# Side-chain replacements in a minibinder against a bacterial four-helix bundle protein

The site on this bacterial four-helix bundle protein posed a mixed chemical problem. Its helices presented aromatic and aliphatic side chains among arginines, lysines and glutamines, so a partner had to cover nonpolar surface while accommodating groups that are costly to remove from water.

Target sequence: MRNQKTSTFEDLTVWQRCRELRKKVSNLVKSFPKIEQFRLVDQMIRSARSVTANIAEGYGRYHYQENIQFCRQARGSLYELLDHFTVALDERYIGQKEFDEFRTEIFESIKILNGYIKYLQKEKISE

Starting minibinder sequence: NNMTPEERKEAIEIAEFIGEKLDDAIDGVLDEEEAKGGTEETLRALHILIVAQKKVLQWLESQK

Folding the sequences together gives this model.
């Protein structure tokens, strides 16, 4: 029986959700001043990309505990991204409404990631 | 280092358990945030838990 599935991290709901957030961040920062290109813009893009990269890296690990640890790193990157958004708000590159929308999306992404971590913990115990 | 292989294995298991409890605590803080909004207390709790998890992850990485 073919047990070697062709599915990848791309099938993970949490990865897909964080990919959409990553895309929104990339589009948003295009409107930021050029002085921020290698400062806040770079930081935000790197944080958003780190989220999906860590989820993908964990998915490729044989041991559930390693996957869980990468997912915890991804959660840290989501939190770091929130801090960058507070800077964007303070500098007035975005308004309060837009900040609130991204803050909500970041927290929802963290909750979905927490659910995935719980799933992995259950699978680890069942090993 | 100063640990026997058995002591290192136990320390790693404890750190992994602590990580699991930090996950639970973060989830609980996010549930409170959803119910009450982002109070200063809620956001501070989230910050502390995220930083604590970072320290646990750093220590686990150092044991590879």
């Amino acid at each position: 029986m073919r047990n070697q599935k062709t599915s990848t991290f791309e099938d993970l709901t949490v990865w897909q959700r964080c990919r959409e957030l990553r895309k929104k961040v990339s589009n948003l920062v295009k409107s930021f001043p050029k002085i921020e290109q290698f400062r806040l813009v770079d930081q935000m893009i790197r944080s958003a990309r780190s989220v999906t990269a860590n989820i993908a890296e964990g998915y490729g690990r044989y041991h559930y505990q390693e996957n869980i640890q990468f997912c915890r790193q991804a959660r840290g990157s989501l939190y770091e991204l929130l801090d960058h958004f507070t800077v964007a708000l303070d500098e007035r590159y975005i308004g309060q409404k837009e900040f609130d929308e991204f803050r909500t999306e970041i927290f929802e992404s963290i909750k979905i990631l927490n659910g995935y971590i719980k799933y992995l913990q259950k699978e680890k115990i069942s090993e | 280092n100063n640990m026997t292989p058995e002591e290192r294995k136990e320390a790693i298991e404890i750190a992994e358990f602590i990580g699991e409890k930090l996950d639970d605590a973060i989830d609980g803080v996010l549930d409170e945030e959803e119910a009450k909004g982002g109070t200063e207390e809620t956001l501070r709790a989230l910050h502390i838990l995220i930083v604590a998890q970072k320290k646990v992850l750093q220590w686990l990485e150092s044991q590879k």

All structures and outcomes described here were computed, and none was measured experimentally. The 64-residue binder faced the site with two helices joined by a loop. Each variant was made from, and compared with, the best design up to that point, called the working design. Below, residues numbered 65 or higher belong to the target and all others to the binder.

## 1. Positions 23 and 46

Replacing aspartate 23 with glutamine and leucine 46 with isoleucine gave a far worse prediction. On the first helix, Asp23 had formed salt bridges with target Arg72 and Arg75; on the second, Leu46 had rested against Tyr79 and Phe107. The variant could not be placed reliably, and either lost charge or altered branching may have been responsible.

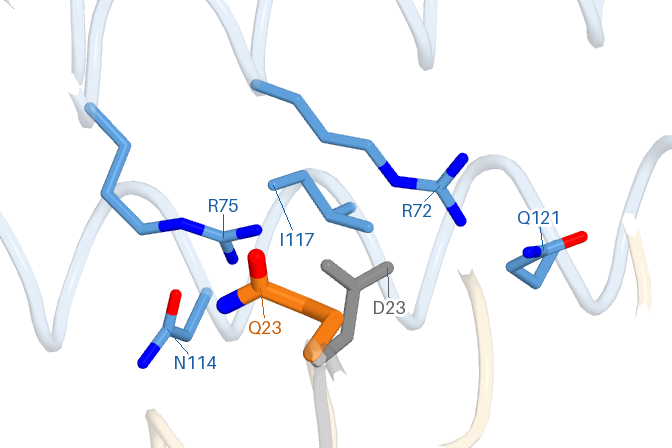
Aspartate 23 (gray) to glutamine (orange), overlaid on the earlier pose, with target residues including Arg72 and Arg75 in blue. In every panel, a dashed line is a polar contact in that particular model; the discussion ignores those that don't recur across predictions.

## 2. Positions 33 and 38

The predicted effect of glutamate 33 to isoleucine with glycine 38 to valine was to improve binding. Ile33 gave up a salt bridge to target Arg103 but stayed against Phe107, while Val38, in the loop, packed against the arginine that glycine had only grazed. Added nonpolar contact plausibly outweighed the lost ion pair. Both replacements entered the working design.

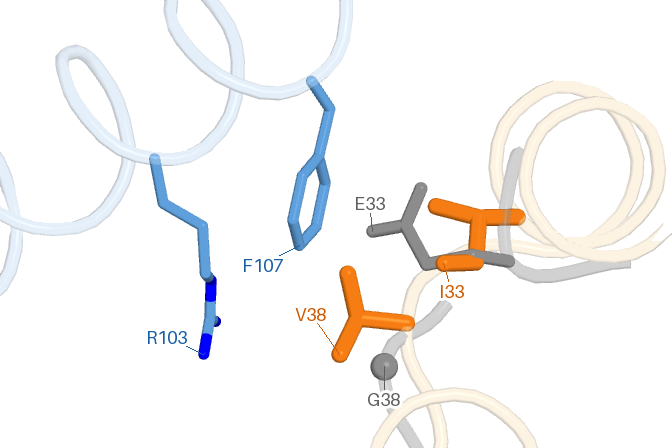
Glutamate 33 to isoleucine and glycine 38 to valine, beside target Arg103 and Phe107.

## 3. Positions 31 and 38

Introduced into the working design, aspartate 31 to histidine and valine 38 to glutamine severely impaired predicted binding. His31 lost the salt bridge to target Lys111, and Gln38 exchanged packing against Arg103 for a hydrogen bond. Binder Leu30 and Ile33 also lost contact with Phe107, suggesting that the disturbance spread beyond the replaced residues.

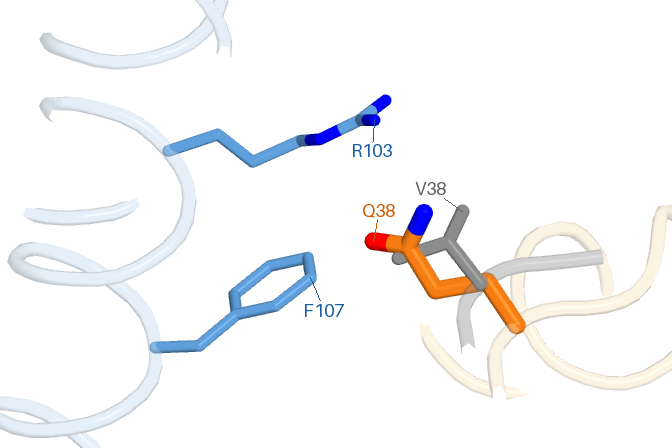
Valine 38 to glutamine, beside target Arg103 and Phe107.

## 4. Positions 30 and 57

For leucine 30 to glutamate with leucine 57 to glutamine, the computed verdict was far worse. Leu30 had covered target Phe107, Ile110 and Lys111, whereas Glu30 hydrogen-bonded to Tyr79 and Asn114. Gln57 held Arg72 but no longer lay against Gln69 or Gln73, and binder His47 and Val38 lost their contacts with Tyr79 and Arg103, respectively. New hydrogen bonds apparently could not repay the lost packing.

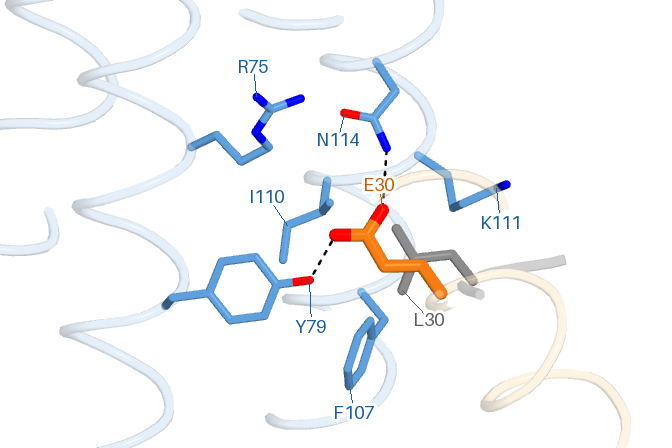
Leucine 30 to glutamate, among target Tyr79, Phe107, Ile110 and Asn114.

## 5. Positions 19, 31 and 46

Together, glycine 19 to lysine, aspartate 31 to glutamine and leucine 46 to methionine greatly reduced predicted binding. No dependable complex emerged. Gly19 had lain close to target Arg72, where lysine might add both crowding and repulsion, but the Asp31 bridge to Lys111 and the fit of Leu46 against Tyr79 and Phe107 were also at stake.

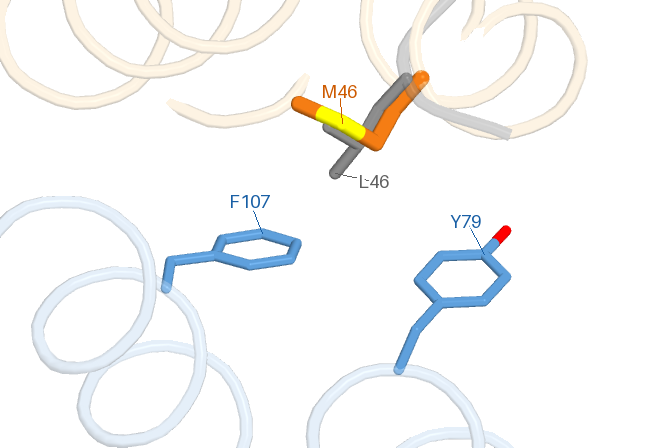
Leucine 46 to methionine, overlaid on the earlier pose near target Tyr79 and Phe107.

## 6. Positions 38, 57 and 60

In the working design, valine 38 to leucine, leucine 57 to alanine and leucine 60 to tyrosine sharply weakened modelled binding. Leu38 reached target Phe107 as well as Arg103, and Tyr60 settled against Gln65 and Gln69. Ala57, however, scarcely reached Gln69, where leucine had spanned Gln69, Arg72 and Gln73. That truncation was the likeliest cause, though it was not tested alone.

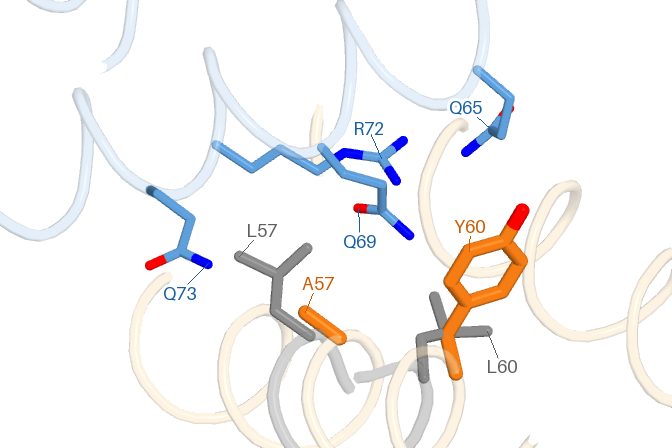
Leucine 57 to alanine and leucine 60 to tyrosine, facing target Gln65, Gln69, Arg72 and Gln73.

## 7. Positions 23 and 53

Aspartate 23 to glutamate with glutamine 53 to lysine was predicted to be far worse. Both original residues had contacted target Arg72, and the variant's position was uncertain. Glutamate preserved the charge, so its extra length may have spoiled the pairing with Arg72 and Arg75, or Lys53 may have been repelled by Arg72.

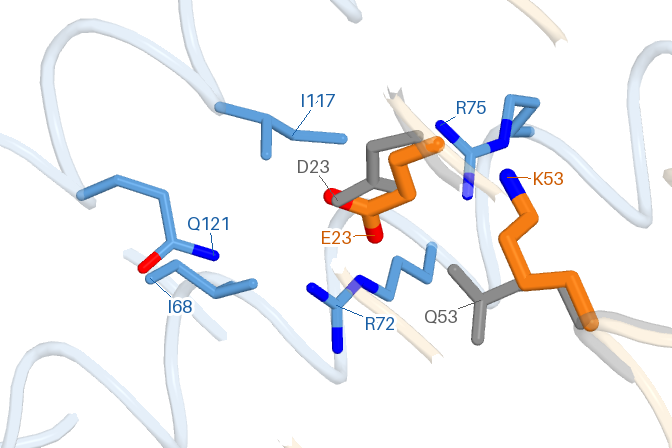
Aspartate 23 to glutamate and glutamine 53 to lysine, overlaid on the earlier pose near target Arg72 and Arg75.

## 8. Positions 16, 27 and 46

Glutamate 16 to asparagine, aspartate 27 to serine and leucine 46 to phenylalanine did essentially nothing to predicted binding. Asn16 and Ser27 hydrogen-bonded to target Gln65 and Asn114 but lacked the former bridges to Lys124 and Lys118, and Asp31 lost its bridge to Lys111. In possible compensation, Phe46 extended its packing to Ile110, Ile50 met Arg75 and Asp24 paired with Lys118. The replacements were not retained.

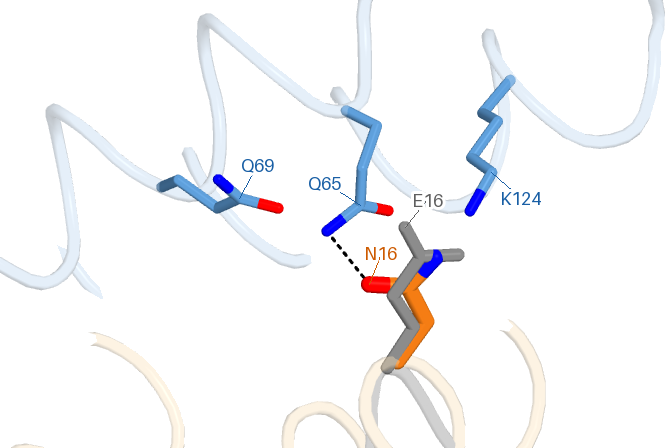
Glutamate 16 to asparagine, near target Gln65, Gln69 and Lys124.

## 9. Positions 34 and 54

Placed in the working design, glutamate 34 to alanine and lysine 54 to arginine left expected binding about the same. Glu34 had only brushed target Lys111, and neither residue at 54 made a lasting contact, consistent with peripheral roles. Binder Asp27 lost its bridge to Lys118 and gained contact with Lys111. The working design stayed as it was.

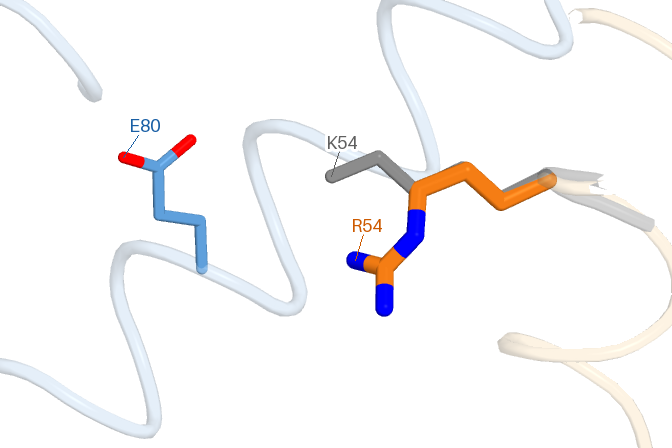
Lysine 54 to arginine, shown with target Glu80.

## 10. Positions 27 and 50

The prediction for aspartate 27 to arginine with isoleucine 50 to glutamine was far worse. Asp27 had engaged target Asn114 and Lys118, and Ile50 had leaned on Tyr79. No reliable arrangement was found. Since serine at 27 had been tolerated in design 8, a bulky cation among the target's lysines seemed a likelier problem than loss of the acid, although Gln50 may have contributed.

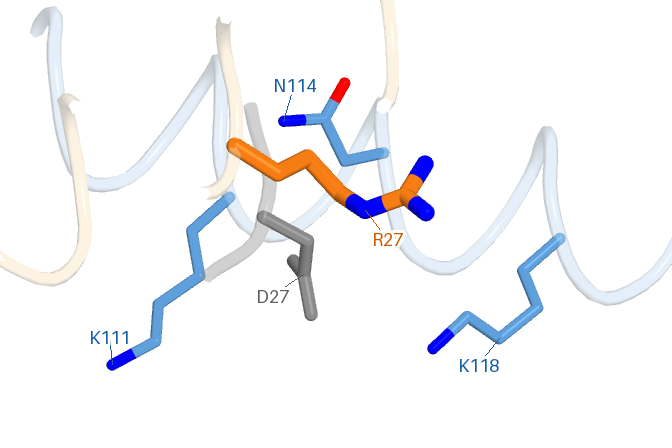
Aspartate 27 to arginine, near target Lys111, Asn114 and Lys118.

## 11. Positions 30 and 33

The effect of leucine 30 to tryptophan with isoleucine 33 to glycine was a large fall in predicted binding. Both original side chains had lain against target Phe107, and the variant had no trustworthy placement. Tryptophan may have been too large for this patch, while glycine removed a packing side chain and generally destabilizes helices.

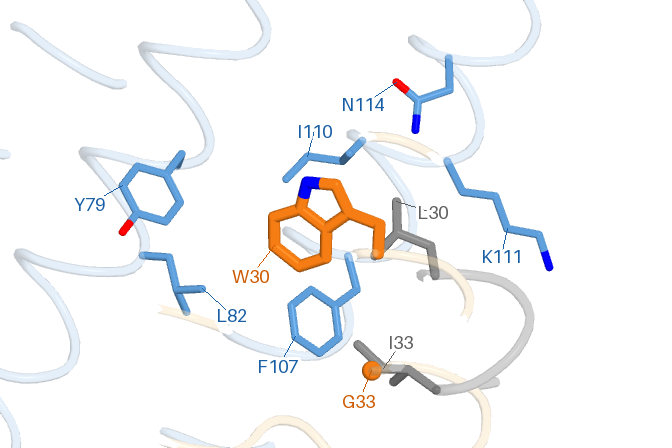
Leucine 30 to tryptophan and isoleucine 33 to glycine, near target Tyr79, Phe107, Ile110 and Lys111.

## 12. Positions 50 and 53

Substituted into the working design, isoleucine 50 to aspartate and glutamine 53 to threonine strengthened predicted binding. These second-helix positions still met target Tyr79 and Arg72, respectively. Elsewhere, Asp24 gained a bridge to Lys118 and His47 lost its hydrogen bond to Tyr79. The contacts did not clearly explain the gain, although extra negative charge may have suited the basic surface. Both replacements were carried forward.

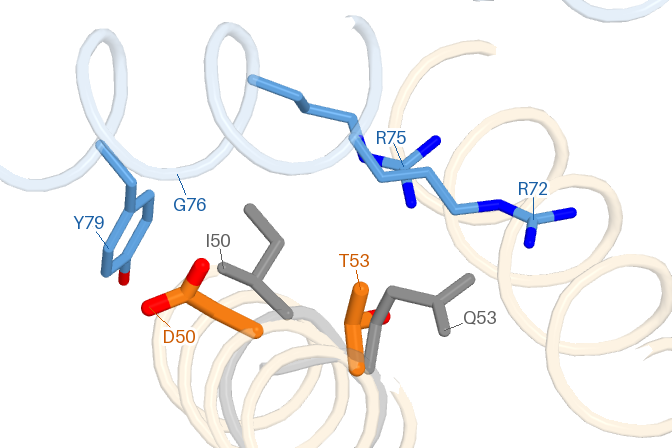
Isoleucine 50 to aspartate and glutamine 53 to threonine, facing target Arg72, Arg75 and Tyr79.

## 13. Positions 16 and 33

Glutamate 16 to histidine with isoleucine 33 to valine was computed to be far worse. Glu16 had touched target Gln65 and paired with Lys124, while Ile33 had covered Phe107. Histidine removed the negative charge and valine shortened the nonpolar reach, but without a credible model of the complex the cause remained open.

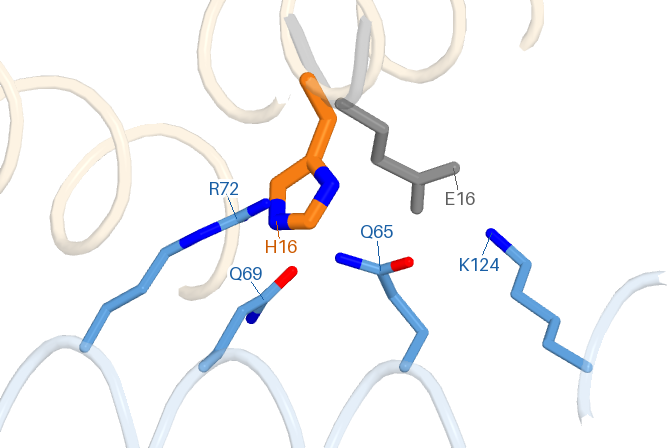
Glutamate 16 to histidine, overlaid on the earlier pose near target Gln65, Gln69 and Lys124.

## 14. Positions 20 and 38

Combining glutamate 20 to tyrosine with valine 38 to glutamine greatly lowered expected binding. Glu20 had rested against target Gln121 and Val38 against Arg103; the new contacts could not be assigned with confidence. As in design 3, a polar residue at 38 accompanied a large decline, although the bulk or neutrality of Tyr20 could also have mattered.

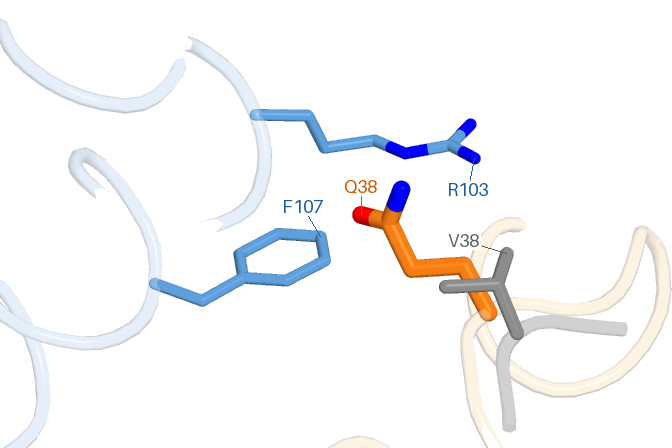
Valine 38 to glutamine, overlaid on the earlier pose near target Arg103 and Phe107.

## 15. Positions 38 and 50

Applied to the working design, valine 38 to glutamine and aspartate 50 to isoleucine strongly impaired modelled binding. The contacts offered little explanation: Gln38 both packed against and hydrogen-bonded to target Arg103, Ile50 still met Tyr79, and His47 recovered its hydrogen bond. Lost negative charge at 50, or the cost of desolvating an amide at 38, may have outweighed these additions.

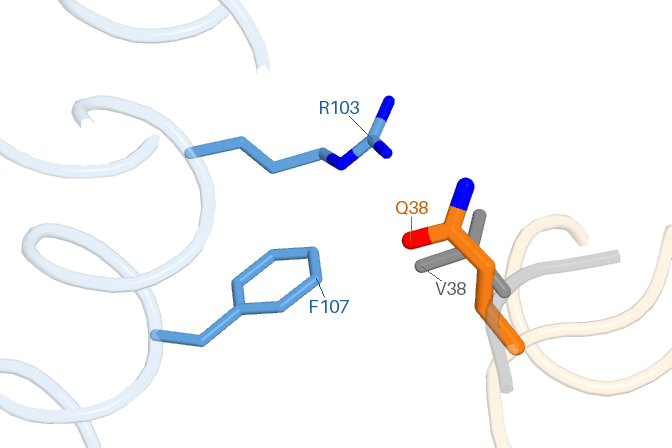
Valine 38 to glutamine, shown with target Arg103 and Phe107.

## 16. Positions 16, 24 and 50

For glutamate 16 to aspartate, aspartate 24 to tyrosine and aspartate 50 to glutamate, the prediction was better. Asp16 traded the bridge to target Lys124 for hydrogen bonds to Gln65 and Gln69, and Tyr24 packed against Lys118 in place of an ion pair. The longer Glu50 formed a salt bridge with Arg75 while staying against Tyr79, to which His47 again hydrogen-bonded. Any of these could have helped, and all three replacements joined the working design.

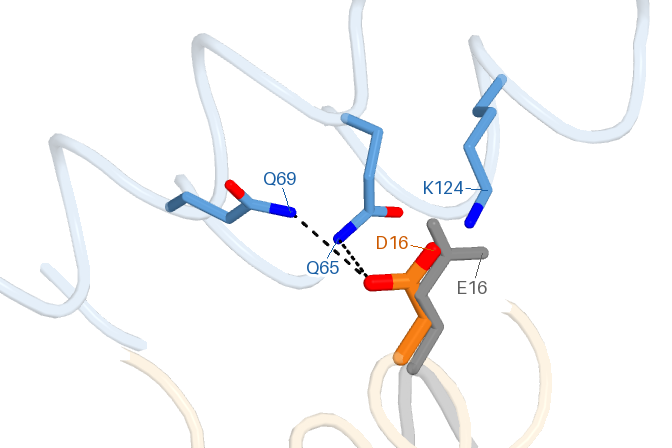
Glutamate 16 to aspartate, near target Gln65, Gln69 and Lys124.

## 17. Positions 23, 46 and 54

The joint effect of aspartate 23 to methionine, leucine 46 to aspartate and lysine 54 to glutamate was to reduce predicted binding steeply. The complex was poorly defined. Methionine could not replace the salt bridges to target Arg72 and Arg75, and a carboxylate probably suited Tyr79 and Phe107 less well than Leu46 had. Lys54 had made only glancing contact with Glu80.

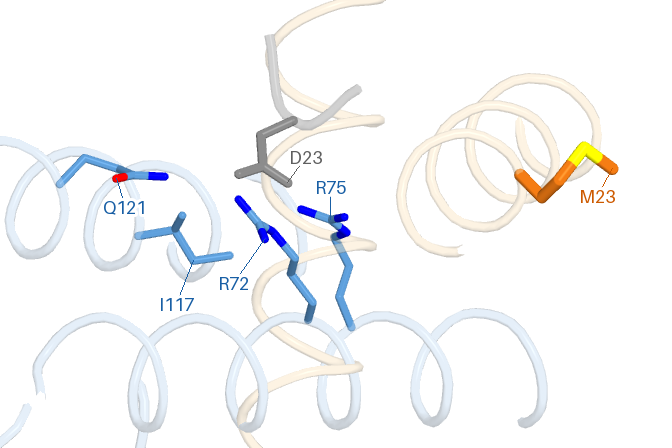
Aspartate 23 to methionine, overlaid on the earlier pose near target Arg72 and Arg75.

## 18. Positions 23, 26 and 27

Built into the working design, aspartate 23 to threonine, isoleucine 26 to asparagine and aspartate 27 to glutamine greatly weakened computed binding. They removed the acids paired with target Arg72, Arg75, Lys111 and Lys118, along with the nonpolar side chain against Arg75. No convincing binding mode remained, perhaps because neutral polar groups complemented this cationic stretch poorly.

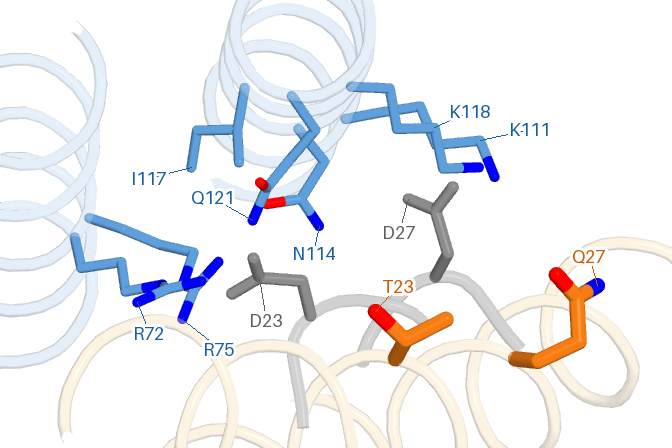
Aspartate 23 to threonine and aspartate 27 to glutamine, overlaid on the earlier pose near target Arg72, Arg75, Lys111 and Lys118.

## 19. Positions 30 and 38

Leucine 30 to tyrosine with valine 38 to tryptophan gave a far worse prediction. Leu30 had fitted against target Phe107, Ile110 and Lys111, and Val38 against Arg103. The aromatic rings may have overfilled spaces suited to smaller aliphatic groups, though the variant's placement was too uncertain to show this.

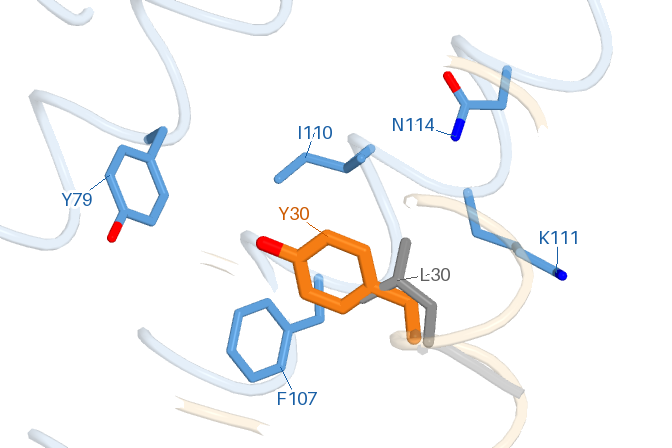
Leucine 30 to tyrosine, overlaid on the earlier pose near target Phe107, Ile110 and Lys111.

## The preferences of the site

Design 16 ranked highest overall, with a confidently modelled interface and far better predicted binding than the start. It carried glutamate 16 to aspartate, aspartate 24 to tyrosine, glutamate 33 to isoleucine, glycine 38 to valine, isoleucine 50 to glutamate and glutamine 53 to threonine.

Final sequence: NNMTPEERKEAIEIADFIGEKLDYAIDGVLDEIEAKGVTEETLRALHILEVATKKVLQWLESQK

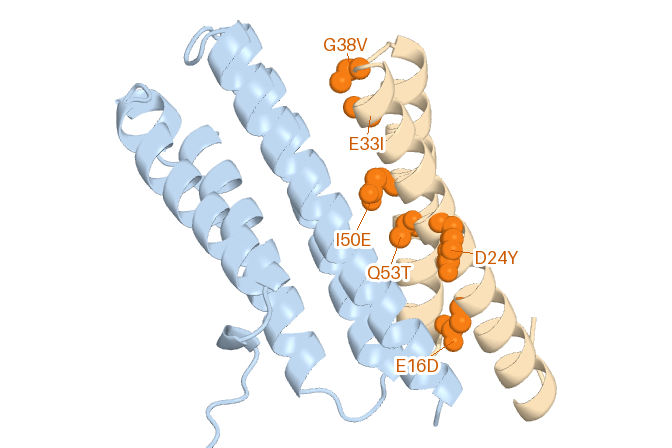
The final complex, with the target in pale blue, the binder in pale orange and side chains differing from the start as orange spheres.

Because replacements always came in groups, preferences at single positions remained inferences. The predictions favored acids opposite the target's basic residues: Asp23 at Arg72 and Arg75, Glu50 at Arg75, Asp27 at Lys111 and Lys118, and Asp31 at Lys111. The case was strongest for Asp23, since every design that replaced it fared far worse, even with glutamate. Some ion pairs appeared dispensable, as the best design used hydrogen bonds from Asp16 to the target's glutamines and packing from Tyr24 to Lys118.

The predictions also favored moderately sized aliphatic side chains: Leu30 and Ile33 around target Phe107, Val38 against Arg103, and Leu57 across Gln69, Arg72 and Gln73. Position 46 accommodated leucine or phenylalanine against Tyr79 and Phe107, with His47 and Thr53 completing that helix's contacts. Disfavored designs included those with a charge or large ring at 30, glutamine at 38, a shortened side chain at 33, alanine or glutamine at 57, or new positive charge at 19, 27 or 53, facing the target's arginines and lysines.